Side-chain substitutions in a minibinder against ribosome-binding factor A

The target was ribosome-binding factor A: MESKRQQKVSRQLQKDLSEIFQREVPHLFNGAFITVTSVRVSPDLSVARVYLSFLASKNKQLLLETIQEKGKVIRQHLGDRVRHQLRIVPELNFFLDDTAEYADKMDKLFSGLDIPPAPAEDDEDNE

The starting binder was: HSAEEEERRLARKYKRETRRAYREQLRAARKLLRRAKREGRKKAIRILREMMRLIRIQQHKLRTEDFIAAQLKLKLRVARRHARKLRRLAAQ

Co-folded model of the target and the binder:
């Protein structure tokens, strides 16, 4: 479990990074909808693991690689937001979190799966 | 202070419960798949096979990737919801 300070910093970073992706650098990622689902910061606050979810992206691995390549730009924007609140601006490591996308894919499959009528004795015998 | 120990405890708990929920999903999906095959429901067969493929990918990720407790709690919530839906369909 993260310490109380780590938890506070992680919540702050999640908020700031969400705003950075949405408002400051969306042009770098061709309109991809990028969600910061969680952040975990190291005990000394020097490194942050940033978990991302992508909606409506055709090539999620390529997008993740692009985000990693632009990491210095993203960190510079983070520094502008937190430099007076944090002693050090953490290095950012980005990871794909596919939970929301997975849930959406499953829900669409459920929608296409015919929901059987009520009780099994009502089986239609038309095959 | 036990914050780090509580995080590890919650992560282990959520991971165990998520693994269980995926197993419940697969059991229910196999039952539905057998029923769909008996009834010749080709569309349902395709959908159930795809669901099972996606669930197995999540099982692999759960085993091989690192997640914090907050991520695992979300995965557990999703997995339990899908397990309930599959079980209800399989019980009919």
């Amino acid at each position: 479990m993260e310490s109380k300070r780590q938890q506070k910093v992680s919540r702050q970073l999640q908020k700031d990074l969400s705003e950075i992706f949405q408002r400051e650098v969306p042009h770098l990622f061709n309109g991809a909808f990028i969600t910061v689902t969680s952040v975990r910061v190291s005990p000394d606050l020097s490194v942050a693991r940033v978990y991302l979810s992508f909606l409506a992206s055709k090539n999620k691995q390529l997008l993740l690689e692009t985000i990693q390549e632009k990491g210095k730009v993203i960190r510079q924007h983070l520094g502008d937001r937190v430099r007076h609140q944090l002693r050090i601006v953490p290095e950012l490591n980005f990871f794909l979190d596919d939970t929301a996308e997975y849930a959406d894919k499953m829900d669409k499959l459920f929608s296409g799966l015919d929901i059987p009528p009520a009780p099994a004795e009502d089986d239609e015998d038309n095959e | 202070h036990s914050a780090e120990e509580e995080e590890r405890r919650l992560a282990r708990k959520y991971k165990r419960e998520t693994r269980r929920a995926y197993r419940e999903q697969l059991r229910a999906a196999r039952k539905l798949l057998r029923r769909a095959k008996r009834e010749g429901r080709k569309k349902a067969i395709r959908i159930l096979r795809e669901m099972m493929r996606l669930i197995r990918i999540q099982q692999h990720k759960l085993r091989t990737e690192d997640f914090i407790a907050a991520q695992l709690k979300l995965k557990l919530r999703v997995a339990r919801r899908h397990a309930r839906k599959l079980r209800r369909l399989a019980a009919q």

All structures and binding outcomes described here were predicted by computation, and none was measured.

1. Ile68Pro and Gln71Ile altered a binder loop residue lying against target Arg40 and a third-helix residue that touched target Tyr51 and hydrogen-bonded to target Asp97. Predicted affinity rose, and this design became the incumbent, the basis for subsequent substitutions and comparisons. Pro68 now met target Tyr51, while Ile71 contacted target Ser38, Tyr51 and Asp97. Nonpolar cover around the tyrosine plausibly helped, although this step did not separate the two contributions.

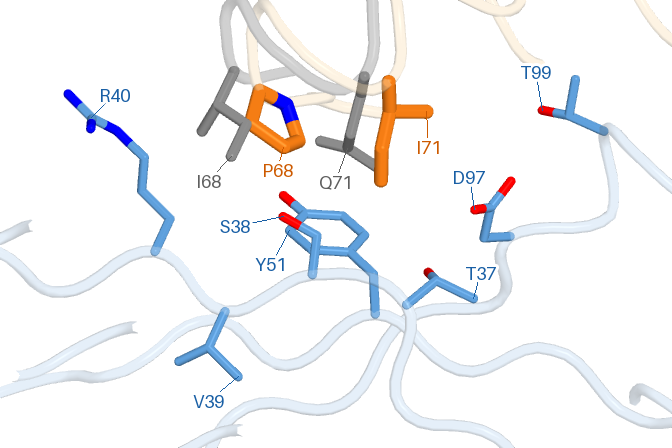
Ile68Pro and Gln71Ile near target Ser38, Arg40, Tyr51 and Asp97, with old side chains gray, new ones orange and target residues blue. Throughout, dashed lines are the polar contacts of just the one model drawn; the text counts only contacts that most of the models share.

2. Glu50Asp shortened a second-helix residue touching target Leu109, and Leu89Glu replaced a third-helix residue grazing target Leu113 and Ile115. Predicted binding was essentially unchanged, and the incumbent stayed. Asp50 kept its contact, whereas Glu89 had no stable partner, suggesting that the leucine had contributed little.

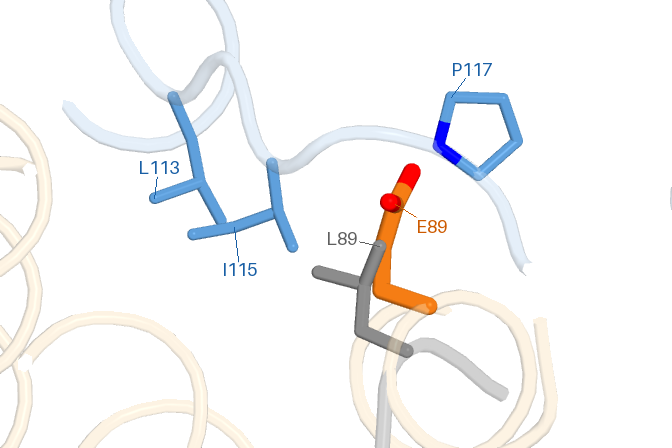
Leu89Glu with target Leu113, Ile115 and Pro117.

3. Leu48Met exchanged a second-helix residue resting on target Leu113. Predicted affinity held level, and the substitution was not kept. Methionine reached the same partner, apparently as an equivalent hydrophobic group.

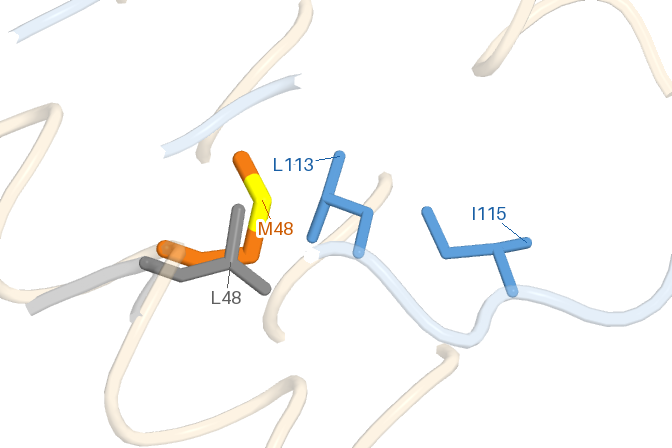
Leu48Met with target Leu113 and Ile115.

4. Ala44Leu enlarged a second-helix residue that brushed target Leu113 and Asp114, while Ile71Tyr replaced the contact with target Ser38, Tyr51 and Asp97. Predicted affinity fell, and both were dropped. The binder shifted, with Leu44 against target Leu113 and Tyr71 hydrogen-bonded to target Asp97 but parted from Tyr51. The larger ring may have fitted poorly, though either substitution could have been responsible.

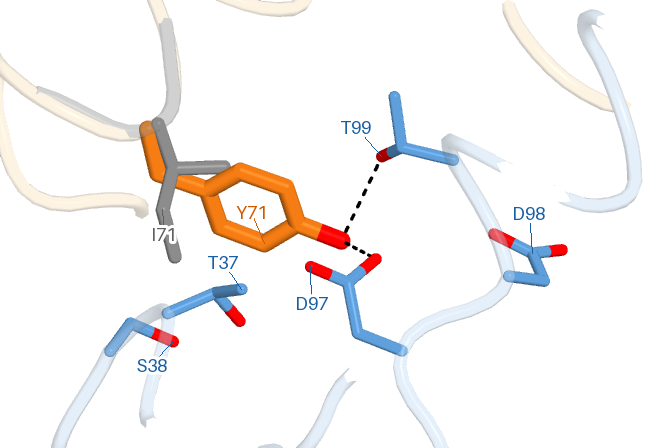
Ile71Tyr near target Ser38, Asp97 and Thr99, with the old binder overlaid on the new pose.

5. Glu4Tyr changed a first-helix residue adjoining target Pro43. The design was predicted to bind more tightly and became the incumbent. Tyr4 kept that partner, and an aromatic face probably suited the proline ring better than a carboxylate did. Binder Arg8 also drew near the like-charged target Arg40.

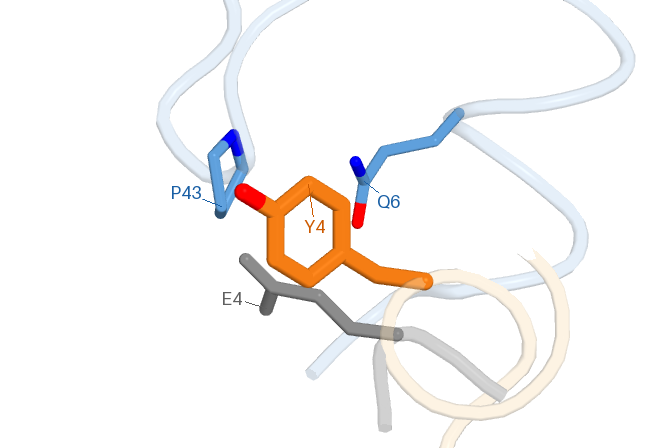
Glu4Tyr with target Gln6 and Pro43.

6. Asp66Pro replaced a loop residue that formed a salt bridge with target Arg40 and backbone hydrogen bonds with target Arg49 and Tyr51. Predicted binding was greatly reduced, and the incumbent stood. Proline touched target Arg49 and Phe95, but of the polar links only the bond to Tyr51 survived. Its lack of both a charge and a backbone NH was the likely cause.

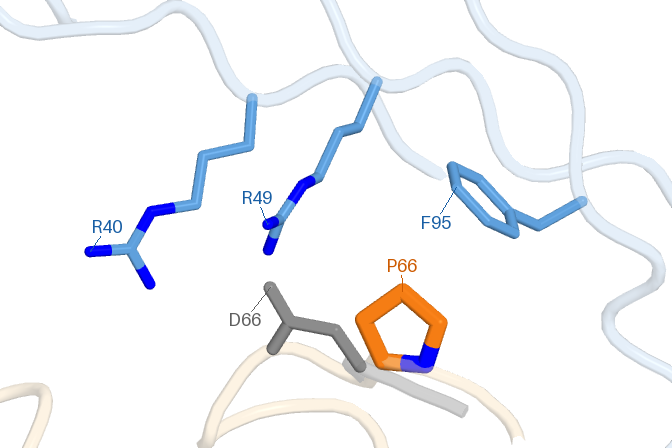
Asp66Pro with target Arg40, Arg49 and Phe95.

7. Leu48Met, at the contact with target Leu113, was repeated with binder Tyr4 present. There was no appreciable change in predicted affinity, so leucine stayed. Methionine again met target Leu113, suggesting that either side chain served.

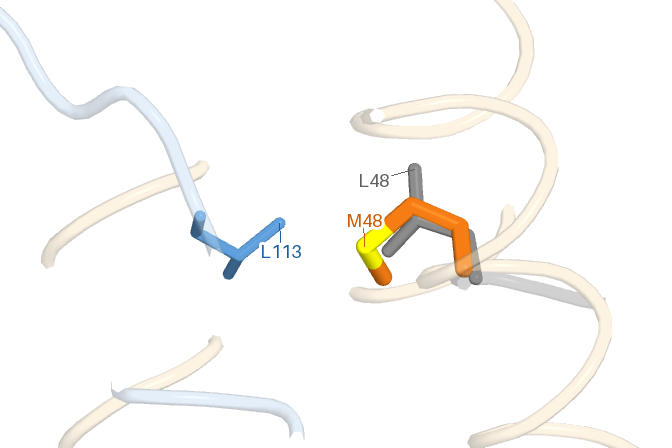
Leu48Met beside target Leu113.

8. Glu50Asp, next to target Leu109, was paired with Lys85Glu, at a third-helix contact with target Phe110. Predicted binding was about the same, and neither was adopted. Both contacts persisted, so position 85 probably engaged the ring through its methylene groups, with charge mattering little.

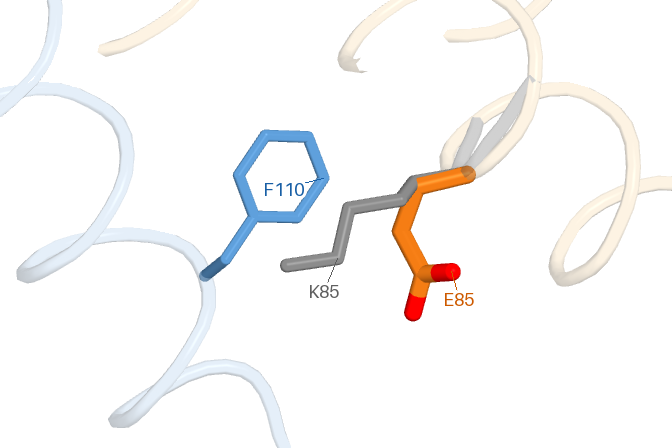
Lys85Glu beside target Phe110, with the old binder overlaid on the new pose.

9. Lys75Phe replaced a third-helix lysine that formed a salt bridge with target Asp98 and a hydrogen bond with target Thr99. Predicted affinity fell sharply, and lysine was retained. Phenylalanine still lay against the threonine but could make neither polar interaction, which probably explained the loss.

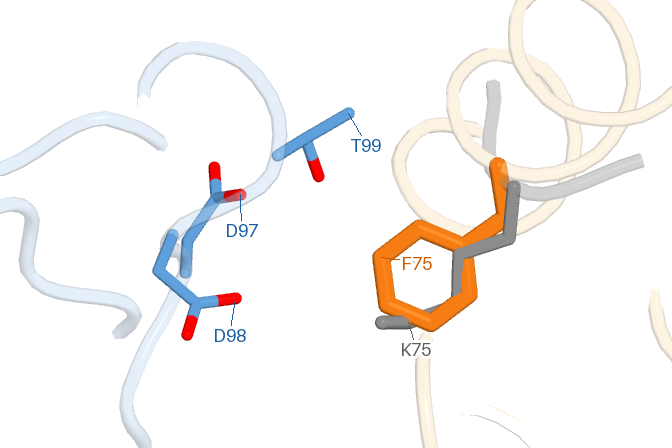
Lys75Phe with target Asp97, Asp98 and Thr99.

10. Phe67Gln altered a loop residue resting against target Tyr51. The variant was predicted to bind more weakly and was set aside. Glutamine only skimmed target Arg40 and Tyr51, suggesting that contact between the two aromatic rings had been useful.

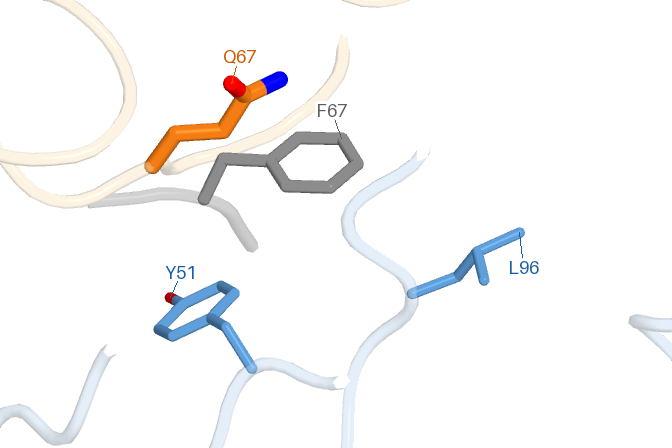
Phe67Gln with target Tyr51 and Leu96.

11. Lys75Tyr exchanged the lysine bonded to target Asp98 and Thr99. Predicted binding was much reduced, leaving the incumbent in place. Tyrosine touched the threonine, but its hydroxyl restored neither bond. Together with step 9, this pointed to a need for a flexible, positively charged side chain here.

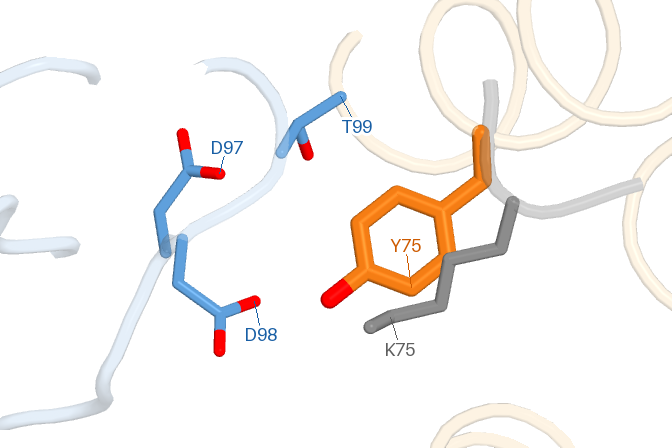
Lys75Tyr with target Asp97, Asp98 and Thr99.

12. Ala3Thr changed a first-helix residue that touched target Ser3 and Gln7, with a backbone hydrogen bond to the serine, and Glu65Arg changed a loop residue grazing target Leu96. Predicted affinity fell steeply, and the pair was discarded. Thr3 kept only a faint contact with target Gln7, while Arg65 bonded to the backbone of target Leu96. Binder Tyr4 left target Pro43, and binder Lys75 lost its salt bridge. These indirect losses may have mattered, but could not be assigned to either substitution.

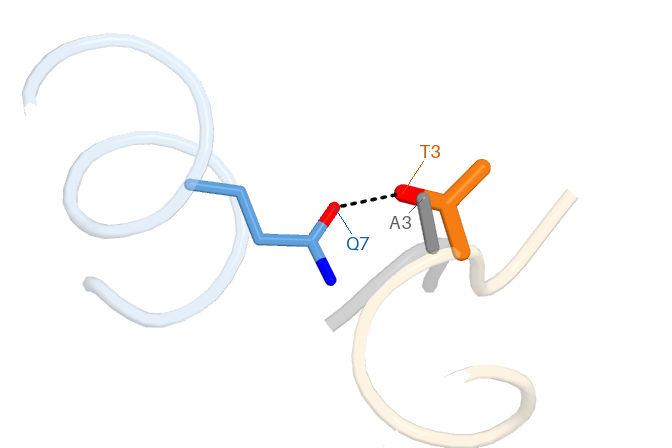
Ala3Thr near target Gln7, with the old binder overlaid on the new pose.

13. Tyr4Leu replaced the ring against target Pro43, and Arg81Tyr replaced a third-helix salt bridge partner of target Asp107. The design was predicted to bind far more weakly and was not kept. Leu4 made no lasting contact, and Tyr81 scarcely reached the aspartate, so either loss could have contributed.

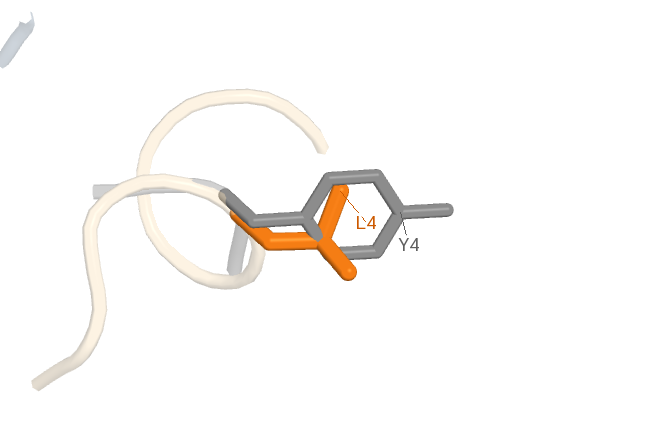
Tyr4Leu, with the old binder overlaid on the new pose and no target residue close enough to draw.

14. Tyr4Val, also at target Pro43, accompanied Met51Phe, in the second helix among target Met106, Leu109 and Phe110. A large fall in predicted affinity left the incumbent standing. Phe51 retained those partners, but Val4 had no consistent contact, and binder Asp66 lost its salt bridge. Valine may have been too short, although crowding by Phe51 could not be excluded.

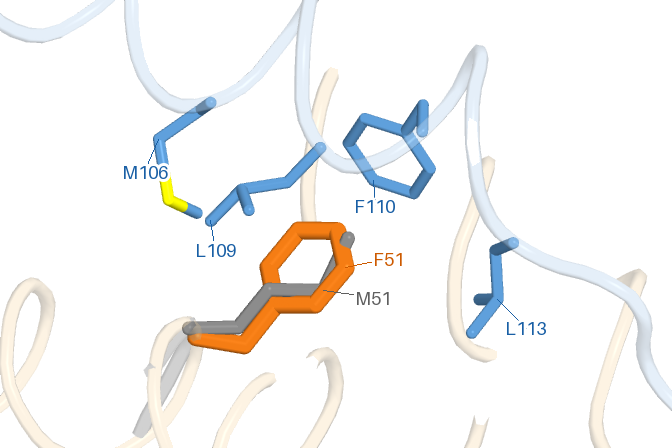
Met51Phe among target Met106, Leu109 and Phe110, with the old binder overlaid on the new pose.

15. Ile71Tyr was made alone, at the contact with target Ser38, Tyr51 and Asp97. Predicted binding was strongly reduced, and isoleucine remained. Tyrosine lost the serine contact while keeping the others. As in step 4, the ring failed to meet the full set of partners, suggesting a mismatch of shape.

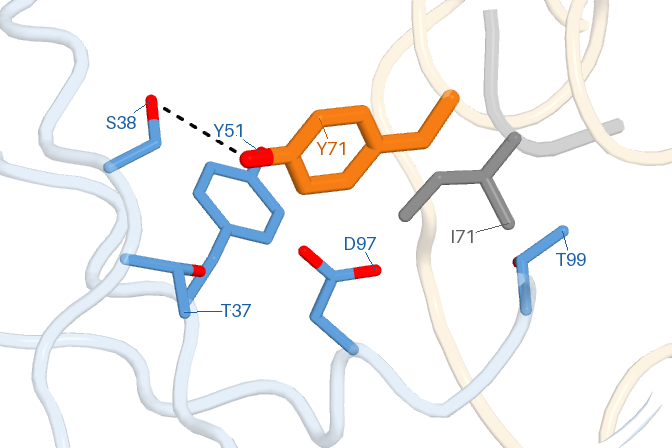
Ile71Tyr with target Ser38, Tyr51 and Asp97.

16. Ile71Gln restored the starting residue at that same patch. Predicted affinity fell markedly, and the reversion was rejected. Glutamine hydrogen-bonded to target Asp97 but gave up target Ser38 and Tyr51, and binder Asp66 lost its salt bridge. This isolated the value of Ile71 in the incumbent, where compact nonpolar contact apparently outweighed a hydrogen bond.

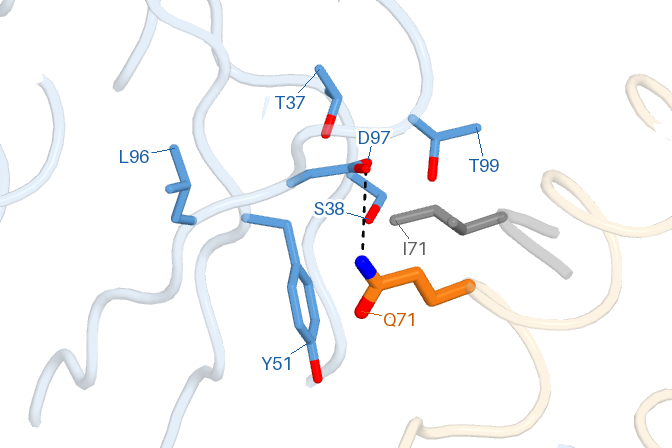
Ile71Gln with target Ser38, Tyr51 and Asp97.

17. Leu86Gln changed a third-helix residue lying against target Phe110. Predicted binding was improved, making this the incumbent. Glutamine kept the same partner, so the local contacts did not explain the gain. Elsewhere, binder Ala44 met target Ile115, while target Arg40 gained contact with binder Arg8 and a backbone hydrogen bond with binder Phe67, perhaps reflecting a subtle resettling of the binder.

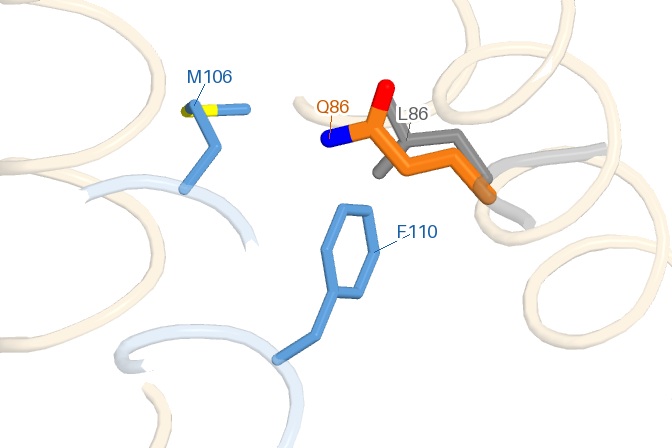
Leu86Gln with target Met106 and Phe110.

18. Glu65Phe replaced the loop residue in marginal contact with target Leu96. The variant was predicted to bind more weakly, and glutamate stayed. Phe65 reached target Phe95, but binder Arg8 and Arg41 no longer rested against target Arg40 and Pro116, respectively. The new aromatic contact seemingly did not repay those losses.

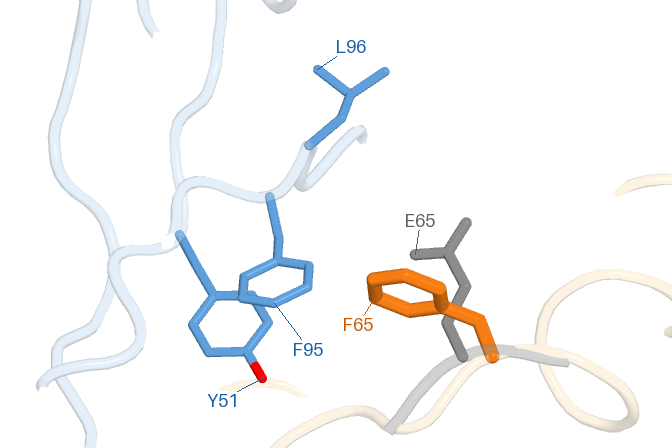
Glu65Phe with target Tyr51, Phe95 and Leu96.

19. Gln58Met altered a second-helix residue that hydrogen-bonded to target Asp98 and touched target Tyr102, while His82Val altered a third-helix residue that hydrogen-bonded to target Asp107 and touched target Met106 and Phe110. Predicted affinity fell substantially, and neither was carried forward. The nonpolar contacts survived, but both hydrogen bonds vanished, along with several first-helix contacts. Losing polar partners for the aspartates was a likely cause, though the share of each substitution was unknown.

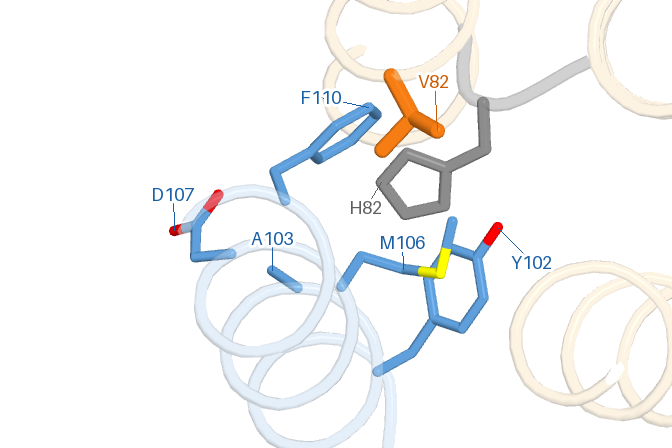
His82Val with target Met106, Asp107 and Phe110.

The best design was that of step 17, which carried Glu4Tyr, Ile68Pro, Gln71Ile and Leu86Gln and was predicted to bind far more tightly than the starting binder.

Its sequence was: HSAYEEERRLARKYKRETRRAYREQLRAARKLLRRAKREGRKKAIRILREMMRLIRIQQHKLRTEDFPAAILKLKLRVARRHARKQRRLAAQ

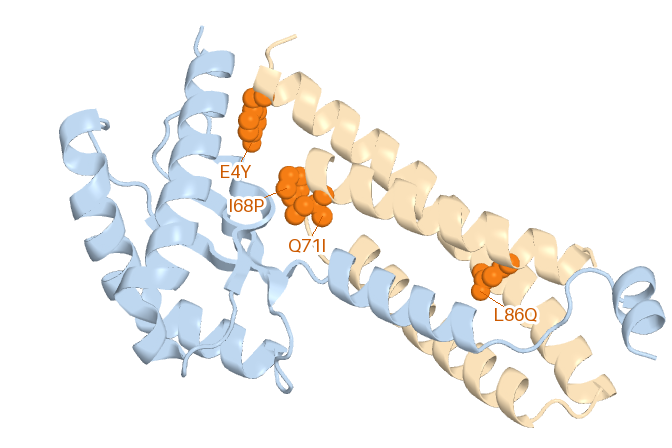
The final complex, with the target pale blue, the binder pale orange and side chains that differ from the start as orange spheres.

Against the target's strands, the predictions favored a compact hydrophobic residue at binder position 71 and an aromatic ring at 67, both meeting target Tyr51. Binder Pro68 joined this cluster but was never tested alone. Tyrosine was favored at binder position 4, against target Pro43. Charge pairing appeared equally important, with binder Asp66 facing target Arg40 and binder Lys75 facing target Asp98. Paired substitutions suggested, less firmly, keeping binder Gln58, Arg81 and His82 as polar partners for target Asp98 and Asp107.

Along the target's hydrophobic stretch from Met106 to Leu113, the predictions tolerated binder Met48, Asp50, Glu85 and Glu89, and preferred glutamine to leucine at 86 for no clear local reason. They disfavored aromatic residues at binder position 75, tyrosine or glutamine at 71, glutamine at 67, proline at 66 and phenylalanine at 65. In general, they favored adding well-fitted nonpolar contact while preserving the existing salt bridges.